Substitutions in a nanobody modelled against a Dyella GFA family protein

The starting design is a nanobody of 115 residues, modelled with its three CDR loops and part of its framework against a GFA family protein from Dyella. Every structure and effect on binding described here comes from computation, not experiment.

Target sequence: MEYHARCHCSRVHFSFRSTEITSGKRCNCSLCIRRGAVLSPDYIMDADFTPHVDESDLAVYLWNDEVMRHYSCKACGIYIYGAVADEDGKDRYRVNLGCVDGLAALELDITIVDGKALPLADGS

Starting nanobody: QVQLQESGGGLVQAGGSLRLSCAASGSDVSKHPVTWYRQAPGKQREWVATMTRSGRTGYASSVEGRFTLSRDNAKNTVYLQMNSLKPEDTAVYYCNLFEGGTQYWGQGTQVTVSS

Predicted starting complex, target first:
């Protein structure tokens, strides 16, 4: 299926291909609990992901080993996706399902990922 | 107040072309993303294409390679050039702009593609 997503103010759009989304994830780590987003259950691979956004409209936050880049809209502050490079340097994405058009993110089967149990760089 | 006016719809044979216009007043199309959506009878409204503030364009996979966005800032208008039209492109086409916490929509323009 092709999904379309956007932030609240519409400065950020993106699309991705996925199997039908019937579940979501929430992480309990320090960052994710403050954001409160329902995330895509699987990574979306680079070949299945297309941003439709000016990079100047994105804010990026790096935290905890700085491996994942966390993107938000600079204008409205909505968290949109996290990106992690694979070993070939291609990104894979964890999407904020609250941004997806026509998807009732709070009605999904939501599981909690125990991110607090992961080793962290001190300072989180 | 922001107003959007779509035009350029009509009846066309499959393989034909149409150019839709989204003329804005009360807002500057070069300062906001402008998006086209479409809705066929009995279906949910679907995203077609977006032009970002800088003029970058993005398209739904169903229309990529056939549809092209452009912008004329002097006329405050965004165009959707639709080539190689198919019966499944039949829908009401809406343009959309978001400003000041509000979504603005035109009234829509009907596109009908006959086989």
């Amino acid at each position: 299926m092709e999904y379309h997503a956007r932030c609240h103010c519409s400065r950020v759009h993106f699309s991705f291909r996925s199997t039908e989304i019937t579940s979501g994830k929430r992480c309990n780590c320090s960052l994710c609990i403050r954001r409160g987003a329902v995330l895509s259950p699987d990574y979306i691979m680079d070949a299945d992901f297309t941003p439709h956004v000016d990079e100047s409209d994105l804010a990026v936050y790096l935290w905890n080993d700085e491996v994942m880049r966390h993107y938000s809209c600079k204008a409205c502050g909505i968290y949109i996706y996290g990106a992690v490079a694979d070993e070939d340097g291609k990104d894979r994405y964890r999407v904020n399902l609250g941004c997806v058009d026509g998807l009732a993110a709070l009605e999904l089967d939501i599981t909690i990922v125990d991110g607090k149990a992961l080793p962290l760089a001190d300072g989180s | 107040q922001v107003q959007l006016q779509e035009s350029g719809g009509g009846l066309v044979q499959a393989g034909g072309s149409l150019r839709l216009s989204c003329a804005a007043s009360g807002s500057d199309v070069s300062k906001h993303p402008v998006t086209w959506y479409r809705q066929a009878p009995g279906k949910q409204r679907e995203w077609v294409a977006t032009m970002t503030r800088s003029g970058r364009t993005g398209y739904a996979s169903s229309v990529e390679g056939r549809f092209t966005l452009s912008r004329d800032n002097a006329k405050n208008t965004v165009y959707l050039q639709m080539n190689s039209l198919k019966p499944e492109d039949t829908a009401v086409y809406y343009c959309n702009l978001f400003e000041g916490g509000t979504q603005y929509w035109g009234q829509g323009t009907q596109v009908t593609v006959s086989s």

Numbering is sequential along each chain, not by an antibody scheme. The binder's CDR1 and CDR3 meet the target loop from H8 to R11, while CDR2 lies along target P51 to D54. In the framework, binder W47 rests on target H4 and H52, and binder S61 hydrogen bonds to target E2. Each mutant is made from the best design so far, called the parent. Substituted positions always belong to the binder.

The first mutant combines S to W at position 54, R to L at 56 and F to L at 98. The serine hydrogen bonds to target D54, the arginine to the backbone of target P51 and V53, and the phenylalanine lies against target H8, C9 and S10. Bearing these substitutions, the binder is predicted to bind far less strongly. No reliable pose emerges. Lost polar contacts in CDR2 may be responsible, but the substitutions cannot be separated.

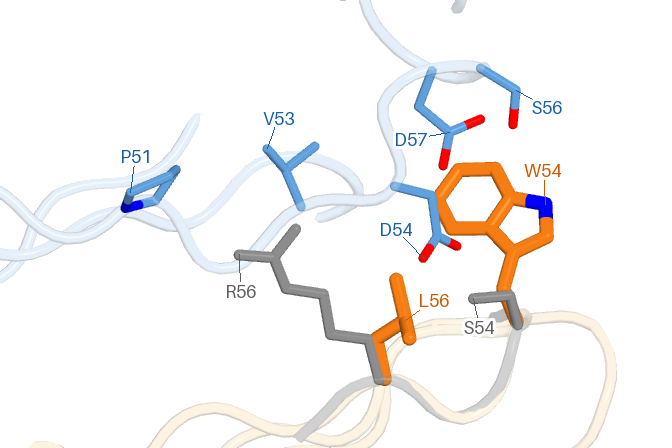
Substitutions at 54 and 56, overlaid on the parent's pose near target P51, V53 and D54, with old side chains gray, new ones orange and target residues blue. Only one of the repeated predictions is pictured each time, with dashes for its possible hydrogen bonds; a bond that most other predictions lack is treated as absent in the text.

Next comes G to N at position 58, where the glycine only grazes target H52. This substitution greatly weakens predicted binding and leaves no dependable pose. The site may lack room for a side chain, or need glycine's backbone flexibility.

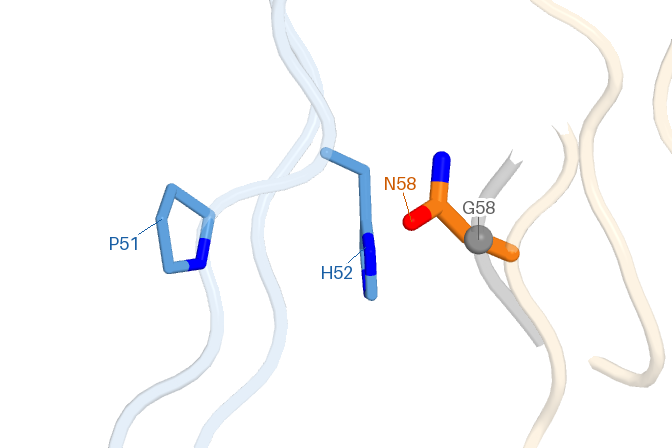
G to N at position 58, beside target P51 and H52.

Another mutant carries P to Y at position 33, S to Y at 54 and Q to E at 103. The proline rests on target S10 and R11, the serine bonds to target D54, and the glutamine to target S10. With these in place, the binder is expected to bind far more loosely. The pose is again uncertain. Two compact interface residues have become bulky rings, though neither is tested alone.

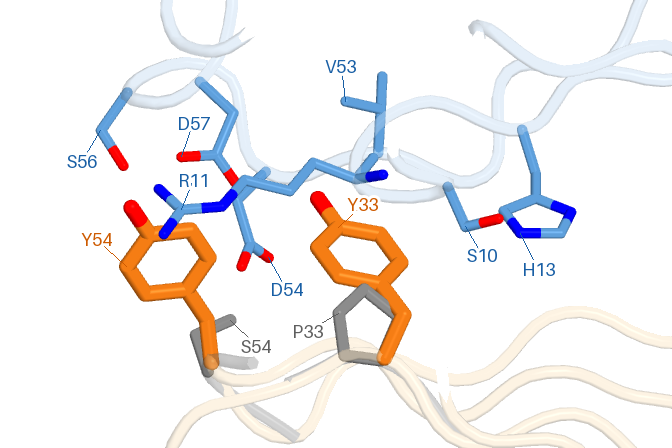
Tyrosines at 33 and 54, overlaid on the parent's pose near target S10, R11 and D54.

R to K at position 56 replaces the arginine that reaches the backbone of target P51 and V53. Against the parent, the computed outcome is better, and this mutant becomes the parent. The lysine keeps the positive charge and the hydrogen bond to target V53. It adds no contact that explains the gain.

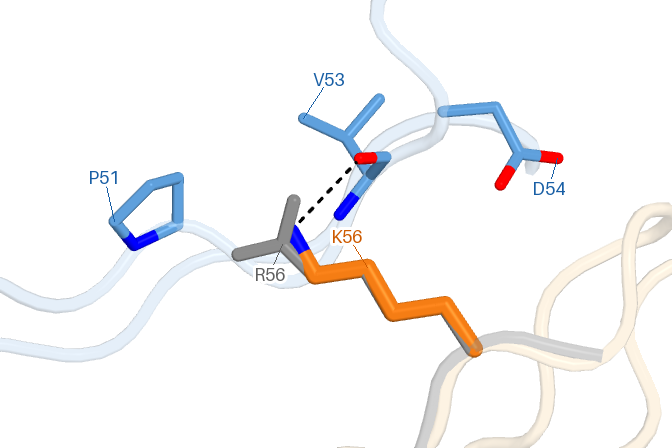
R to K at position 56, with target P51, V53 and D54.

The following mutant has R to S at position 53, F to V at 98 and G to V at 101. The arginine forms a salt bridge with target D57 and a backbone hydrogen bond with target D54, but presses against the like-charged target R11. The phenylalanine now rests on target H8 and C9, and the glycine has no steady partner. Bearing all three, the binder is predicted to bind more strongly, and they are carried forward.

Binder S53 keeps the backbone bond and adds a side-chain bond to target D54. Binder V98 sits against target S10 and R11, bonding to R11 through its backbone, and binder V101 covers target C9, A75 and C76. Binder Q103 settles onto target C9 and S10, and binder K56 regains its bond to target P51, while binder P33 leaves target S10 and binder T50 loses a bond to target H13. Relieved repulsion and new nonpolar packing are both plausible causes, with no substitution isolated.

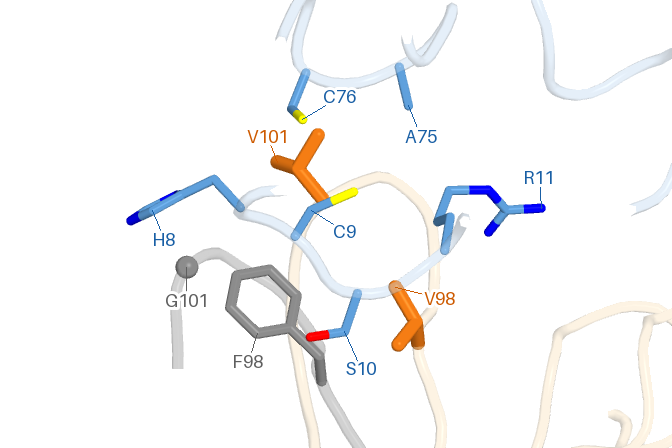
Valines at 98 and 101, with target H8 to R11, A75 and C76.

G to Y at position 58, E to Y at 99 and V to I at 101 come together. The glycine skims target H52, the glutamate skims target R11, and the valine occupies its new patch. The combination sharply weakens predicted binding. Binder Y58 lies against target T50 and H52, Y99 makes little contact, and I101 keeps the valine's partners. The earlier glycine replacement makes position 58 the leading suspect.

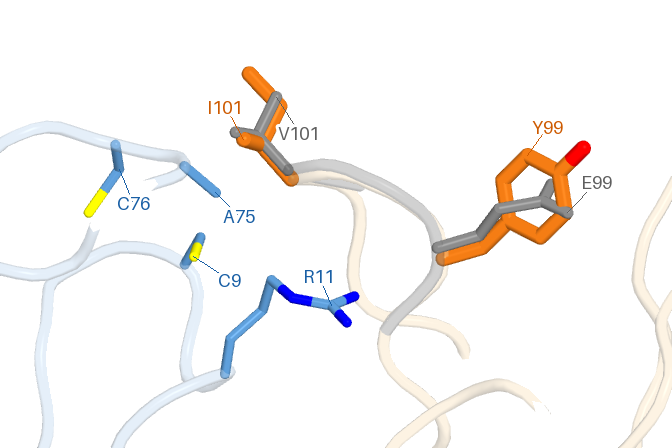
Substitutions at 99 and 101, near target C9, R11, A75 and C76.

T to I at position 57 alters a CDR2 residue with no steady target contact. Once it is made, the binder is expected to bind more loosely. The isoleucine also finds no partner, yet the binder takes a different pose. The contacts offer no explanation; an effect on loop shape is possible.

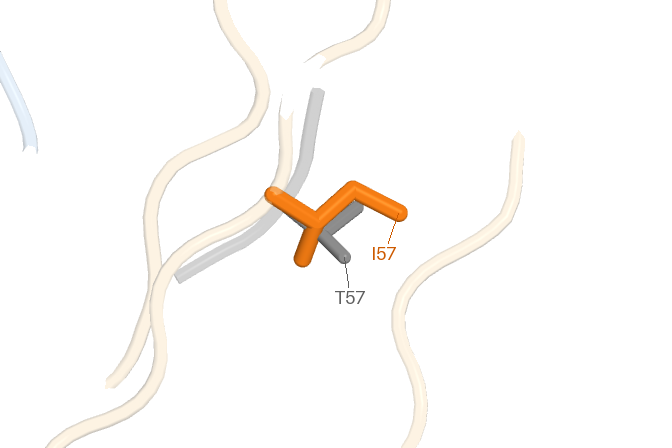
T to I at position 57, with the parent overlaid on the new pose and no target residue close by.

V to M at position 34 changes a CDR1 residue that also lacks a steady partner. Mutant and parent are computed to be about equivalent, so the parent stays. The methionine remains clear of the target, and a new backbone bond from binder G100 to target R11 brings no evident benefit.

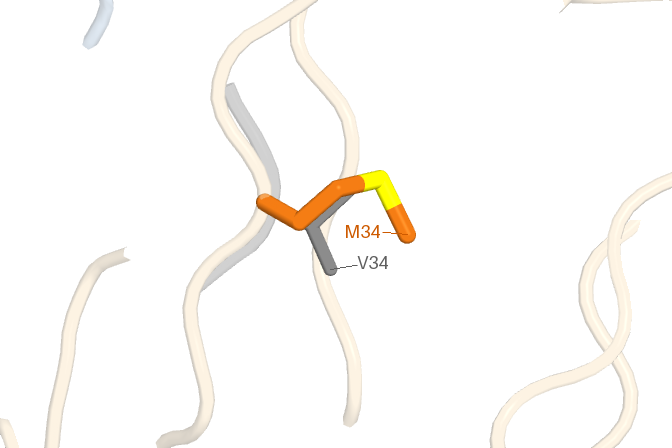
V to M at position 34, with no target residue close by.

The next mutant joins H to E at position 32, T to I at 52 and Q to Y at 103. The histidine brushes target R11. The threonine packs against target V53 and D54, the glutamine against target C9 and S10, and they hydrogen bond to D54 and S10 respectively. Bearing these substitutions, the binder is predicted to bind less strongly.

Binder E32 gains a salt bridge with target R11, and binder Y103 reaches target R6 and the backbone of H8. However, the pose shifts, binder I52 retains only target V53, and both CDR2 serines lose hydrogen bonds to target D54. That loss probably outweighs the new contacts.

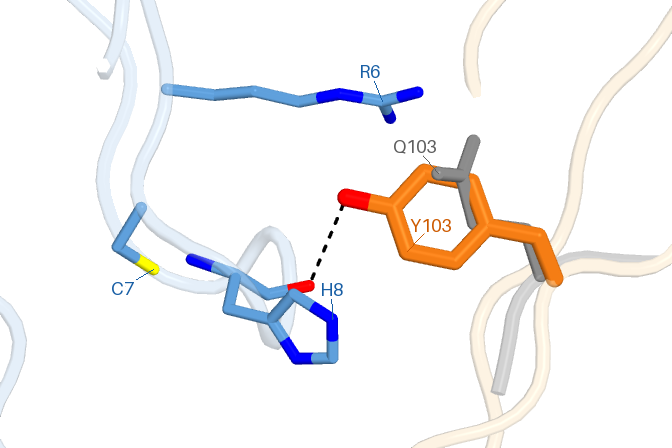
Q to Y at position 103, near target R6, C7 and H8, with the parent overlaid on the new pose.

T to S at position 52 removes a methyl group from that same threonine beside target V53 and D54. It weakens predicted binding. The serine keeps the hydrogen bond to target D54 but loses the packing, suggesting that a hydroxyl alone is not enough.

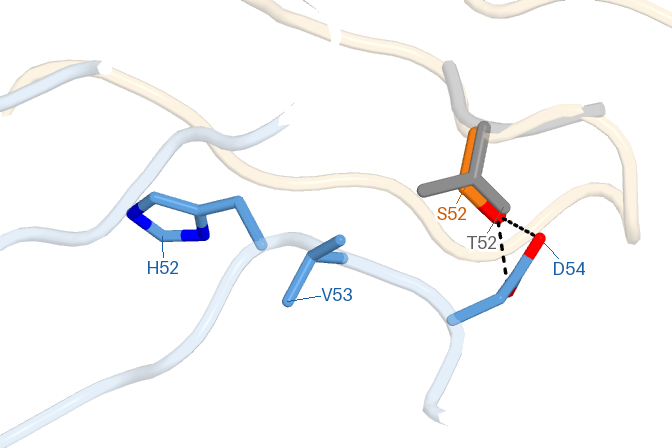
T to S at position 52, with target H52, V53 and D54.

G to N at position 58, beside target H52, is tried again in the current parent. With this change, the binder is expected to bind far more loosely. The asparagine packs and hydrogen bonds against target H52, so a new contact apparently cannot repay the cost of losing glycine.

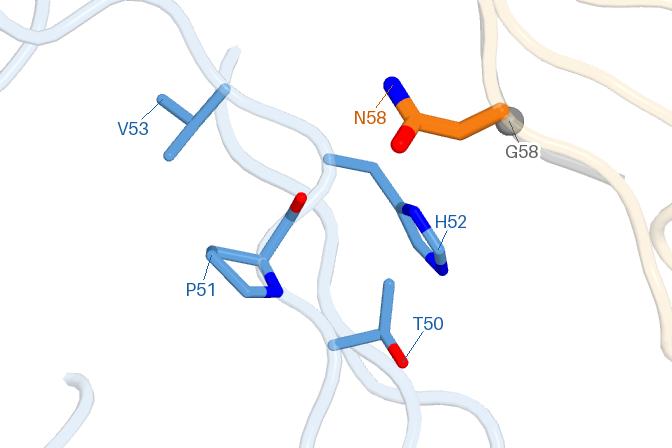
G to N at position 58, alongside target T50 to V53.

S to D at position 54, G to Y at 58 and V to K at 101 alter residues facing target D54, target H52 and the patch at target C9, A75 and C76, respectively. The computed outcome is far worse than the parent's. The binder sits differently, with its aspartate near the like-charged target E2, its tyrosine on target H4 and D101, and its lysine in a salt bridge with target D46. The original pose would have put acid beside acid and a charge on a nonpolar patch, besides lacking the glycine; any of these could disfavor it.

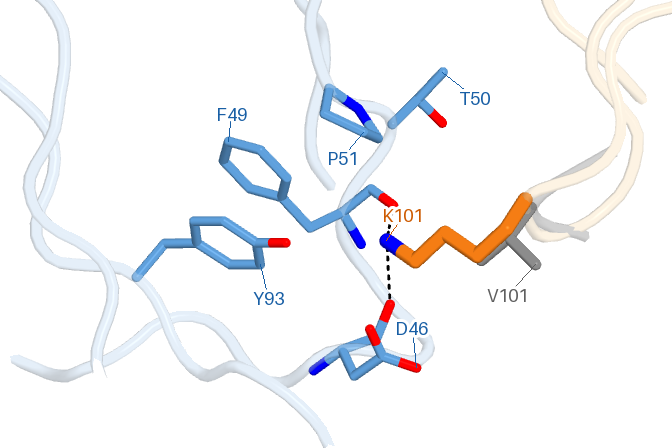
V to K at position 101, near target D46, F49 and P51, with the parent overlaid on the new pose.

H to N at position 32 replaces the histidine that brushes target R11. Bearing this substitution, the binder is predicted to bind more strongly, and it becomes the parent. The asparagine hydrogen bonds to target R11, probably because its amide oxygen suits the arginine's donors. Glutamate also reached this partner, but accompanying substitutions obscured its own effect.

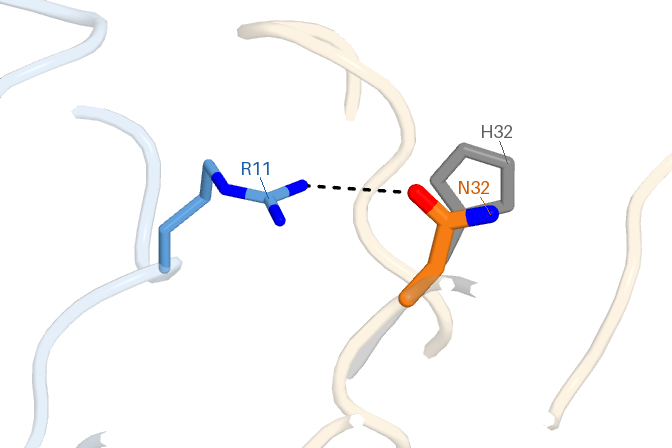
H to N at position 32, with target R11.

A further mutant has T to V at position 35, K to T at 56 and E to D at 99. The threonine packs and hydrogen bonds against target H13, the lysine bonds to the backbone of target P51, and the glutamate grazes target R11. Together they weaken predicted binding. Binder V35 keeps only the packing, T56 no longer reaches the target backbone, and D99 stays peripheral. The lost hydrogen bonds are a likely cause, though their shares are unknown.

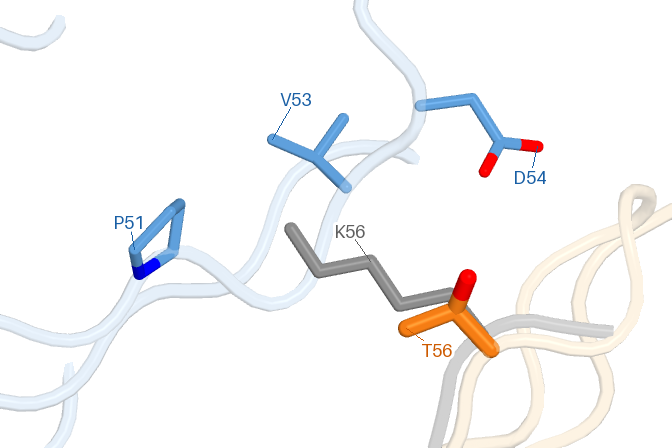
K to T at position 56, with target P51, V53 and D54.

V to I at position 101 now enlarges only the residue on target C9, A75 and C76. With isoleucine there, the binder is expected to bind much as before, and valine is retained. The same patch is covered, although binder T35 loses its bond to target H13. This suggests that isoleucine did not cause the earlier large loss.

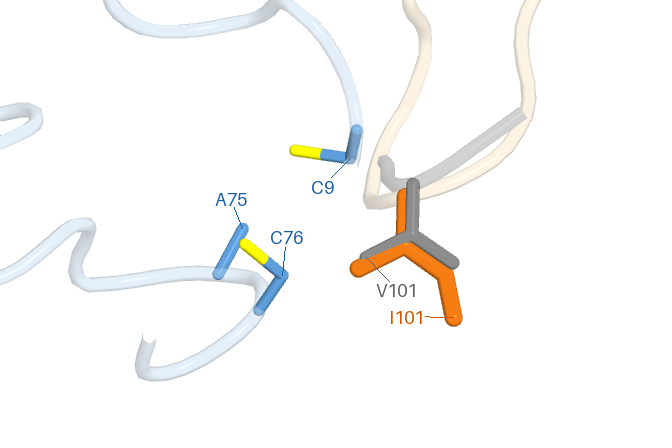
V to I at position 101, with target C9, A75 and C76.

D to T at position 28 changes a CDR1 residue without steady target contact. The computed result roughly matches the parent, which is kept. The threonine also stays off the target, and the bond from binder T35 to target H13 again disappears without clear cost.

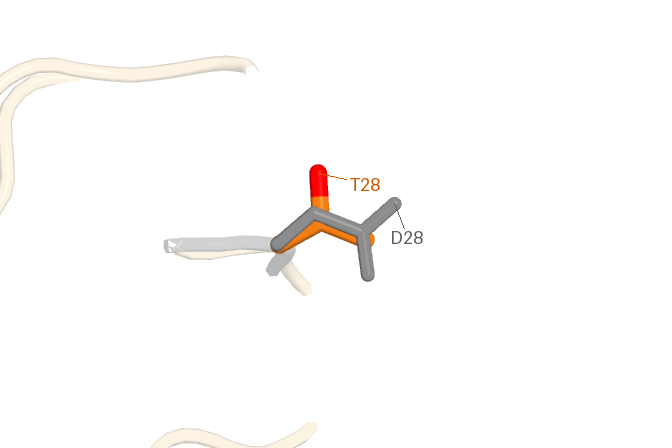
D to T at position 28, with no target residue close by.

The best design therefore carries H to N at position 32, R to S at 53, R to K at 56, F to V at 98 and G to V at 101. It is predicted to bind far better than the starting design, with a confidently modelled interface.

Final nanobody: QVQLQESGGGLVQAGGSLRLSCAASGSDVSKNPVTWYRQAPGKQREWVATMTSSGKTGYASSVEGRFTLSRDNAKNTVYLQMNSLKPEDTAVYYCNLVEGVTQYWGQGTQVTVSS

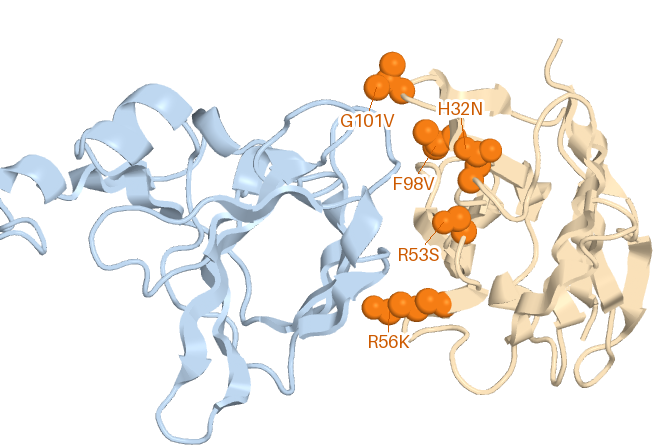
The final complex, with the target pale blue, the binder pale orange and side chains that differ from the start as orange spheres.

The predictions favor small hydroxyl-bearing residues around target D54: threonine at binder position 52, which also packs against target V53, and serines at 53 and 54. Lysine at 56 reaches the neighboring target backbone. Target R11 is well served by asparagine at 32, with proline at 33 and valine at 98 alongside. Valine or isoleucine at 101 suits target C9, A75 and C76. Binder T35, W47, S61 and Q103 complete the interface, though none is varied alone.

The predictions most clearly disfavor replacing glycine at 58, and also count against serine at 52 and isoleucine at 57. Aromatic or acidic residues at 54, leucine or threonine at 56 and lysine at 101 merit caution, but appear only in combinations. Added contacts do not ensure better predicted binding, particularly when the hydrogen bonds around target D54 are lost.